Researcher: How does a small protein grip a surface where charged side chains and exposed backbone surround a few greasy groups? The target is Clostridium flavoredoxin: MEGLKSNDKAMKSFHKHGGFLTCKNEENLNSMTISWGNIGVAFGKPIFIIYVRKSRFTNELIYKSGEFTISIPLNIYMKKQLGTFGSTSGRSVDKFKLTGIKSKSSKKLNTPIIEDCDAYFECKVIYKHDIIPEIMDEEISKSTYLEGDYHTVFYGEIVDYYATED

The starting minibinder has 79 residues: MSKIYTERELKDLFEDLFKAVLEKGTPEQIDRAMEIVADIKYKYLGPGSFQQSLDLEVEITNVQLVEQAKDLLEKVKNQ

Backbone model:
């Protein structure tokens, strides 16, 4: 997977500063900041794995649409926007209006990407499951799921990846 | 002086602040809200905060950042 090697810089930025997880259905567009995620190969396909709590609006939208995008700014210029999108719910605050961030059409999906980012993954969900805390390391399960609200793990086939040039 | 907050307390404050500035805030107040929240998140919490557990405790040494958020919230609510 040649695209997987060329995305090392994007994934380092994603884990350090976060990225925008975007989803859409006919009625709603939502984005949230995430920093958990994995890229690899499974089922003969390049895969982006994401983790979204069942309580999040994003979970509901992805579950129905079967699509998501990841938009990653490589620079720290979007710190305020990432902070905002990670601190509030799209159910209660119109984060796009609050921040002035715009979306634009993706290349292959109905789900848009976030304008002015540097690296983009367009993903179709091919598998999903809820975390089963009883089979997780006990200390991690307690620290992450004391109140319940388990993550759904979405396995997204990467149907397109692109990054801006220097 | 430092103070210990839960992530729940911080998340609730940030959400209240963003709701208020979106409803009643000037563009300058909106930008200041985002700046204050980003400063707190990236100095003390990290970009993935609020995603693991809202009962996690955070020691904040620059308590004035949190007070600035509270003061801005109160100012905007009274506009």
């Amino acid at each position: 997977m040649e695209g997987l090697k060329s995305n090392d810089k994007a994934m380092k930025s994603f884990h350090k500063h976060g990225g925008f997880l975007t989803c859409k259905n006919e009625e709603n567009l939502n984005s949230m900041t995430i920093s958990w995620g994995n890229i690899g190969v499974a089922f003969g396909k390049p895969i982006f794995i994401i983790y979204v709590r069942k309580s999040r609006f994003t979970n509901e939208l992805i579950y129905k649409s079967g699509e998501f995008t990841i938009s990653i700014p490589l620079n720290i210029y979007m710190k305020k926007q990432l902070g905002t999108f990670g601190s509030t719910s799209g159910r209660s605050v119109d984060k796009f209006k609050l921040t002035g961030i715009k979306s634009k059409s993706s290349k292959k999906l109905n789900t848009p990407i976030i304008e002015d980012c540097d690296a983009y993954f367009e993903c179709k969900v091919i598998y999903k499951h809820d975390i089963i805390p009883e089979i997780m390391d006990e200390e991690i399960s307690k620290s992450t799921y004391l109140e319940g609200d388990y993550h759904t793990v979405f396995y997204g086939e990467i149907v397109d990846y692109y990054a801006t040039e220097d | 002086m430092s103070k210990i907050y839960t992530e729940r307390e911080l998340k609730d404050l940030f959400e209240d602040l963003f709701k208020a500035v979106l409803e009643k805030g000037t563009p300058e107040q909106i930008d200041r809200a985002m700046e204050i929240v980003a400063d707190i998140k990236y100095k003390y919490l990290g970009p993935g905060s609020f995603q693991q557990s809202l009962d996690l405790e955070v020691e904040i040494t620059n308590v004035q950042l949190v007070e600035q958020a509270k003061d801005l919230l109160e100012k905007v609510k009274n506009q």

Modeller: It must cover nonpolar atoms while giving polar ones partners. All structures and binding changes here are computed predictions, not laboratory measurements.

Researcher: The first step mutates the binder with K41Y and Q51E. Lys41, in helix 2, touches target Gly83 and hydrogen-bonds to Gly86 and Ser87; loop residue Gln51 bonds through its backbone to target Arg53.

Modeller: The pair is predicted to strengthen binding and becomes the running best. Tyr41 lies against target Gly83 and Gly86, while Glu51 adds a salt bridge to Arg56. Glycines may leave room for a flat ring, but neither mutation can claim sole credit.

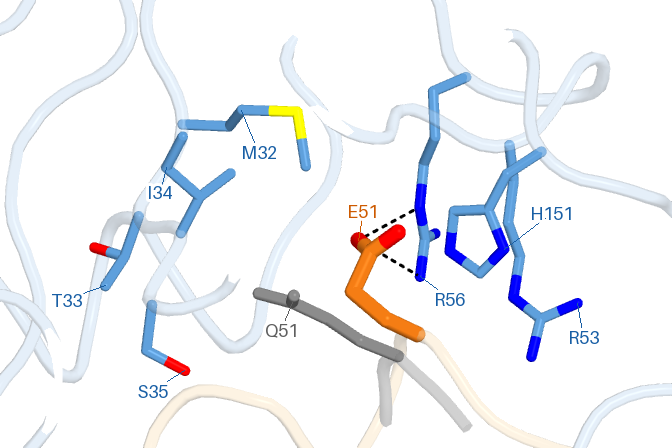
Q51E near target Arg53 and Arg56, with the old side chain gray, the new orange and target residues blue. Dashes in these pictures mark polar contacts in a single prediction; the text goes by what most predictions agree on, which may be fewer bonds.

Researcher: What about V21E and L22I in helix 1? Val21 grazes target Leu98, and Leu22 rests against Lys97 and Leu98.

Modeller: Predicted binding weakens sharply, and no reliable bound arrangement emerges. Charge or altered branching beside target Leu98 may be responsible.

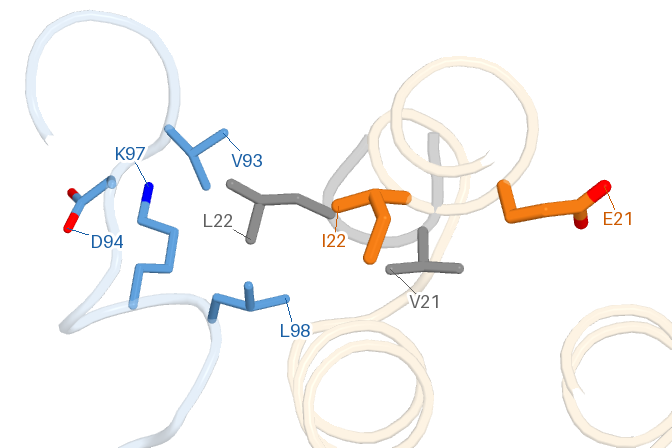
V21E and L22I overlaid on the earlier pose, near target Lys97 and Leu98.

Researcher: And A38L? Ala38, in helix 2, sits against target Lys79 and Lys80.

Modeller: It is predicted to weaken binding greatly, leaving the binder's placement uncertain. Leucine probably needs more room than this close approach allows.

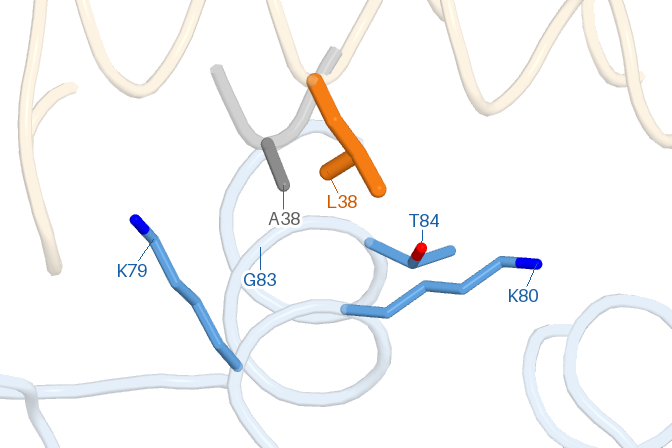
A38L beside target Lys79 and Lys80.

Researcher: Next come L22K and E51S. Leu22 contacts target Lys97 and Leu98; Glu51 bonds to Arg53 and Arg56.

Modeller: Together they are predicted to weaken binding. Lys22 only skims target Asp94 and Leu98, and Ser51 skims Arg53. Lost nonpolar packing is a plausible cause, though the mutations are not separated.

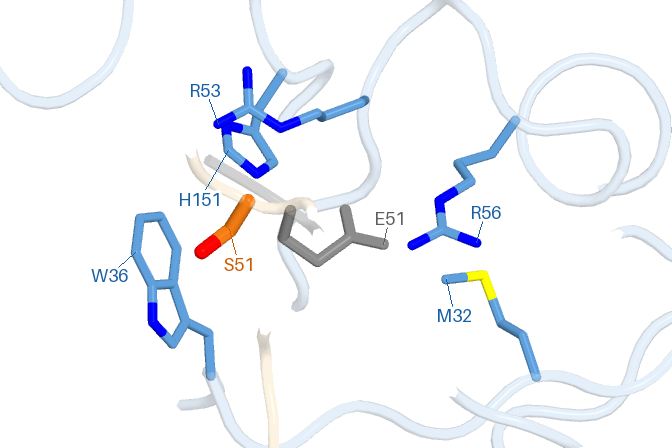
E51S near target Arg53 and Arg56.

Researcher: What does E51L do alone, replacing that same partner of target Arg53 and Arg56?

Modeller: It is predicted to strengthen binding, and it is kept. Leu51 hardly reaches target Arg53, so the salt bridge appears dispensable. Binder Glu15, Tyr41 and Gln52 gain packing against target Val93, Ser87 and Arg53 respectively, which may outweigh the polar contacts lost.

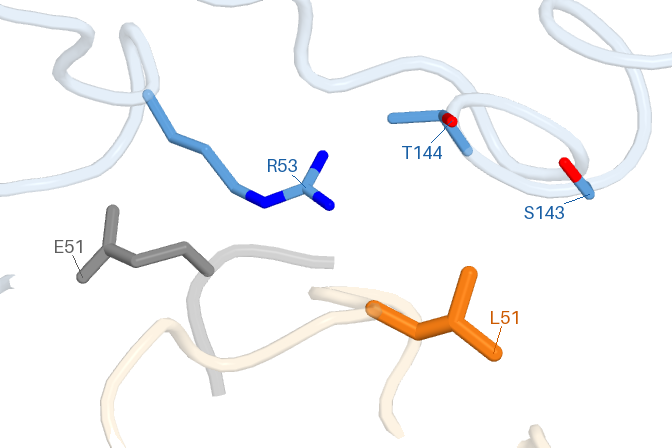
E51L near target Arg53 and Thr144, with the old binder overlaid on the new pose.

Researcher: How about M34L? Met34, in helix 2, nestles among target Lys80, Leu98 and Thr99.

Modeller: Binding is predicted to weaken. Leu34 keeps those partners and adds Thr84, but binder Glu15 loses packing against target Thr88 and Val93. The branched side chain may shift how this particular design sits.

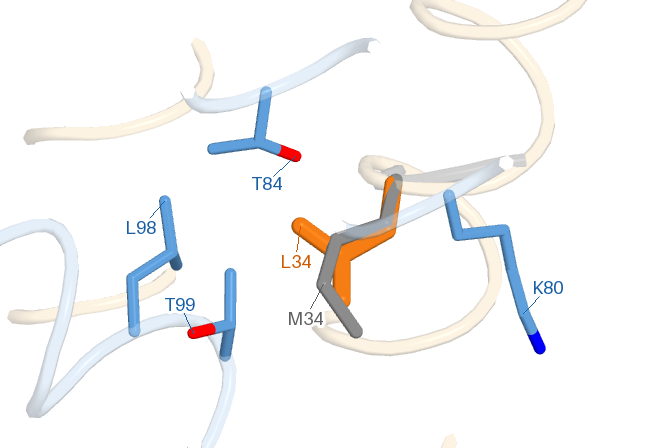
M34L among target Lys80, Thr84, Leu98 and Thr99.

Researcher: Take L22W with D39Q. Leu22 meets target Lys97 and Leu98, while Asp39, in helix 2, forms a salt bridge with Lys79.

Modeller: The prediction is much weaker binding. Trp22 additionally reaches target Val93 and Asp94, yet Gln39 loses the bridge and binder Glu15 loses its hydrogen bond to target Ser92. Crowding, lost charge pairing or both could explain it.

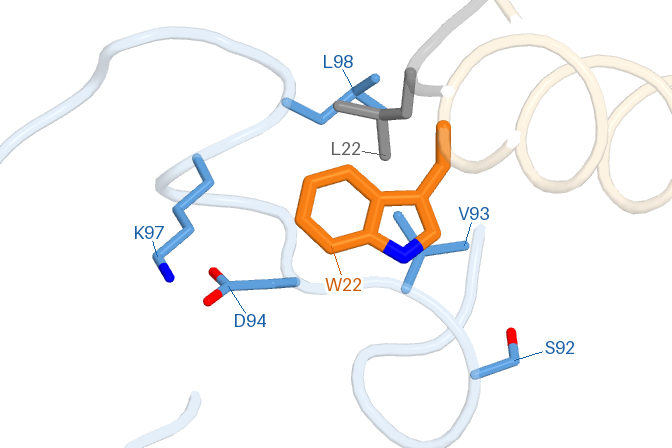
L22W near target Val93, Asp94, Lys97 and Leu98.

Researcher: And Y42H with F50Y? Tyr42, in helix 2, touches target His17 and Lys79 and hydrogen-bonds to the His17 backbone. Loop residue Phe50 has no consistent partner.

Modeller: This step is predicted to weaken binding. His42 bonds to the target's Lys79 backbone but loses His17, and Tyr50 stays unengaged. The smaller ring perhaps cannot span both partners.

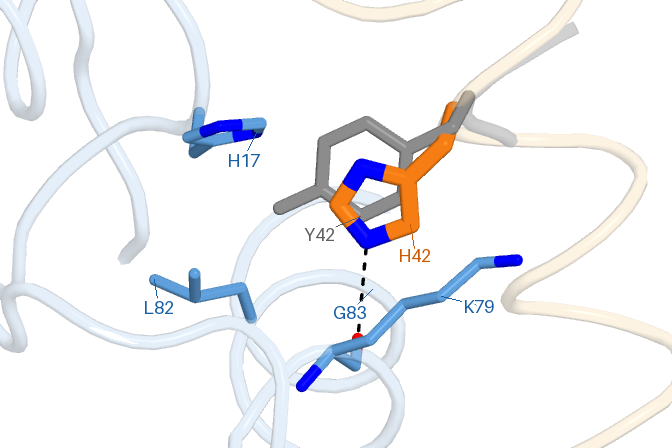
Y42H near target His17 and Lys79.

Researcher: What about F18A and F50I? Phe18, in helix 1, covers target Thr84, Thr88, Val93 and Leu98; Phe50 remains free.

Modeller: They are predicted to weaken binding severely. Ala18 retains only target Val93, and Ile50 finds no lasting contact. Uncovering the nonpolar patch is the likelier cause.

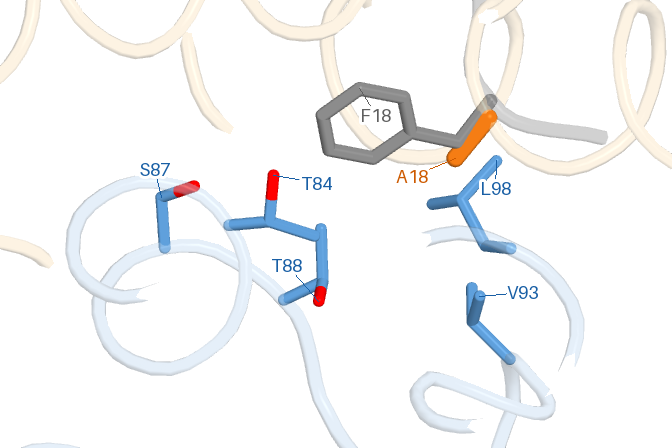
F18A facing target Thr84, Thr88, Val93 and Leu98.

Researcher: S49D and L54G change loop residues that have no regular contact with the target.

Modeller: They are predicted to strengthen binding, and both join the running best. Asp49 lies against target Trp36, forms a salt bridge with Arg53 and hydrogen-bonds to His151. Gly54 brushes target Glu147, while the backbones of binder Phe50 and Leu56 gain bonds to target Arg56 and Glu147 respectively. The carboxylate may anchor the loop while glycine lets it bend.

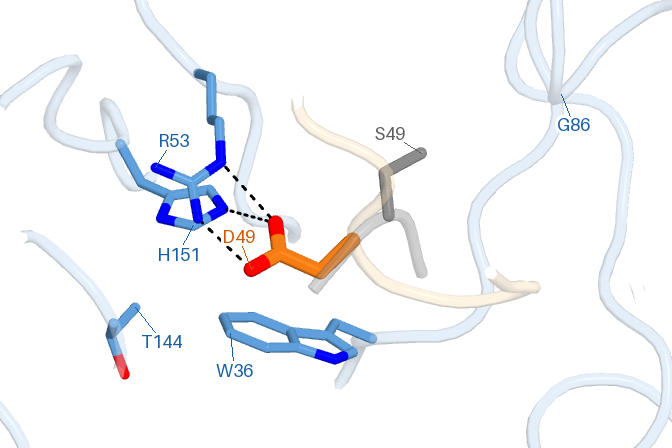
S49D beside target Trp36, Arg53 and His151.

Researcher: Now D16E with M34L? Asp16, in helix 1, lacks a stable partner; Met34 still meets target Lys80, Leu98 and Thr99.

Modeller: Predicted binding is about the same, so neither is kept. Glu16 stays free and Leu34 again adds target Thr84. Leucine's earlier cost may depend on context.

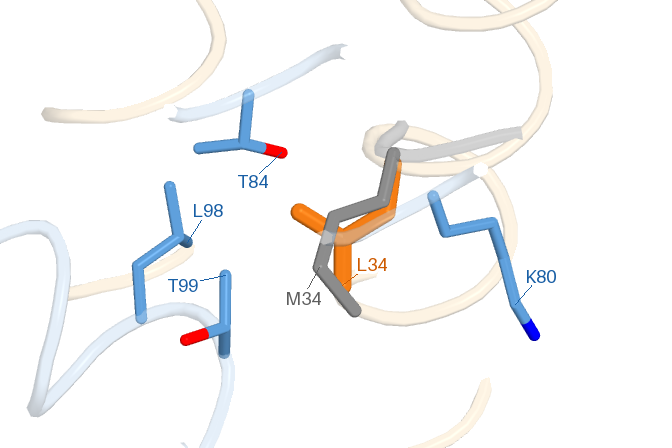
M34L near target Lys80, Thr84, Leu98 and Thr99.

Researcher: And K11T with D49H? Lys11, in helix 1, grazes target Ser87; Asp49 engages Trp36, Arg53 and His151.

Modeller: Weaker binding is predicted. Neither new residue holds a contact, probably in part because histidine lacks the negative charge that suits target Arg53.

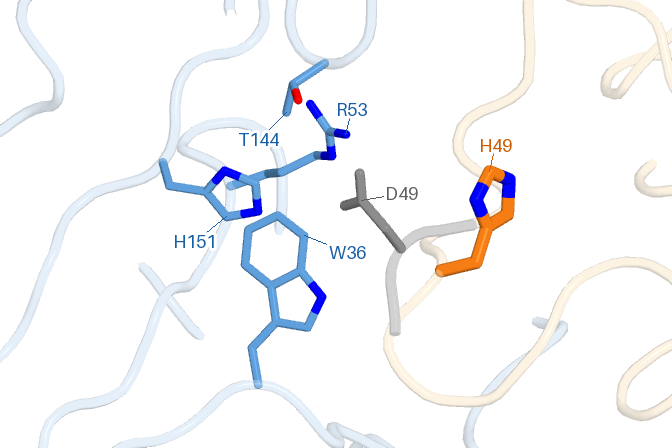
D49H near target Trp36, Arg53 and His151.

Researcher: What of M34L with Q52G? Met34 has its usual partners; loop residue Gln52 touches target Thr88 and bonds to the Gly86 backbone.

Modeller: Predicted binding hardly changes, and the running best stands. Leu34 adds target Thr84 while Gly52 disengages, suggesting that the glutamine's contacts are not essential.

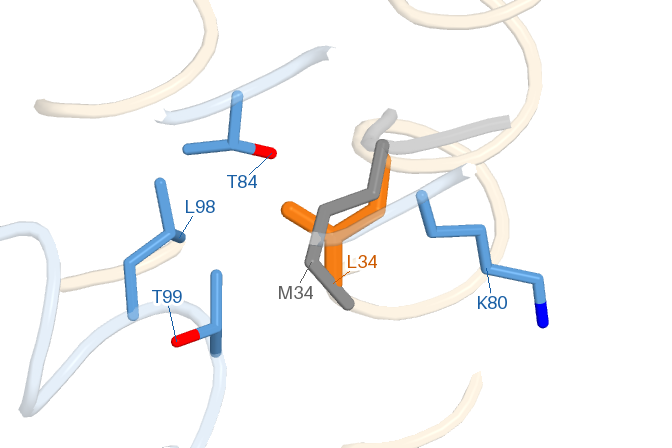
M34L beside target Lys80, Thr84, Leu98 and Thr99.

Researcher: Consider Y42F and D55L. Tyr42 spans target His17 and Lys79; loop residue Asp55 bonds through its backbone to target Glu147, placing like charges close together.

Modeller: Binding is predicted to stay roughly level, so neither carries forward. Phe42 loses the hydrogen bond but keeps both partners and adds target Leu82. Leu55 keeps its bond and leans on target Glu147 without repulsion. Gains and losses may cancel.

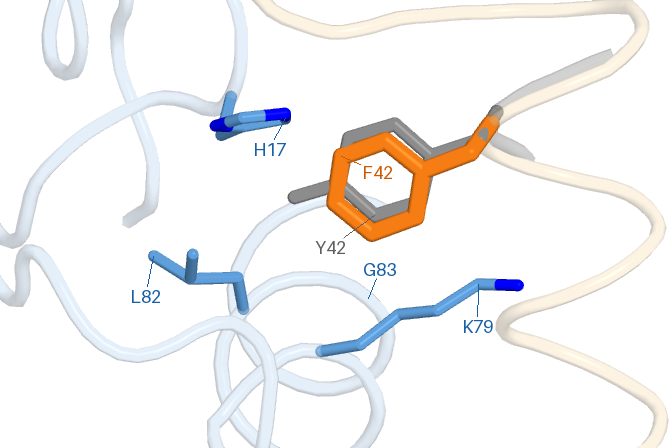
Y42F near target His17, Lys79 and Leu82.

Researcher: How do F18V and Y41F fare? Phe18 covers target Thr84, Thr88, Val93 and Leu98; Tyr41 lies over Gly83, Gly86 and Ser87.

Modeller: They are predicted to weaken binding greatly. Val18 loses both target threonines, and Phe41 loses Ser87. As with alanine, a smaller residue 18 probably covers too little, although neither step isolates it.

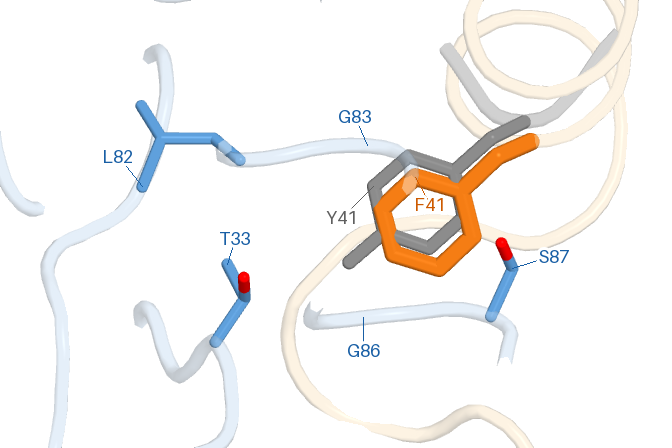
Y41F over target Gly83, Gly86 and Ser87.

Researcher: And F14L with D31Y? Phe14, in helix 1, touches target Ser87; Asp31, in helix 2, forms a salt bridge with target Lys80.

Modeller: Predicted binding weakens steeply, with no trustworthy pose to interpret. Losing the ring, the charge pair or both could be responsible.

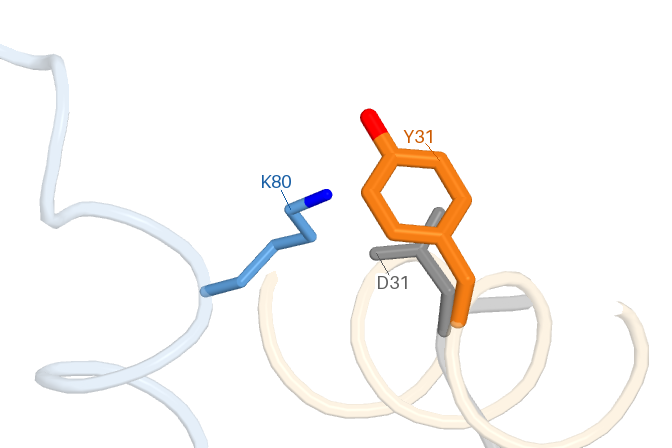
D31Y overlaid on the earlier pose, beside target Lys80.

Researcher: Which design is best overall?

Modeller: The one carrying K41Y, S49D, Q51L and L54G, predicted to bind far more strongly than the start, with a confidently modelled interface: MSKIYTERELKDLFEDLFKAVLEKGTPEQIDRAMEIVADIYYKYLGPGDFLQSGDLEVEITNVQLVEQAKDLLEKVKNQ

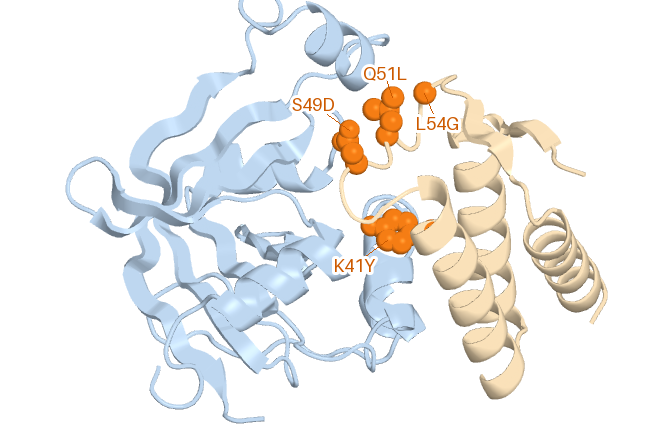
The final complex, with the target pale blue, the binder pale orange and side chains that differ from the start as orange spheres.

Researcher: What does this target want from a binder?

Modeller: On the binder's helices, the predictions favor a large aromatic at 18 and leucine at 22 over the target's Leu98 patch, flexible methionine at 34, small alanine at 38, tyrosine at 41 against the target's glycines, and tyrosine or phenylalanine at 42. In the loop, they favor aspartate at 49 facing target Arg53 and His151, alongside glycine at 54, and leucine over glutamate at 51.

The favored design also retains Phe14, Glu15's hydrogen bonds, and Asp31 and Asp39 opposite target Lys80 and Lys79. Much of this rests on paired mutations, but the predictions argue against enlarging 38, shrinking 18, reshaping 22 or removing the acids at 31, 39 and 49.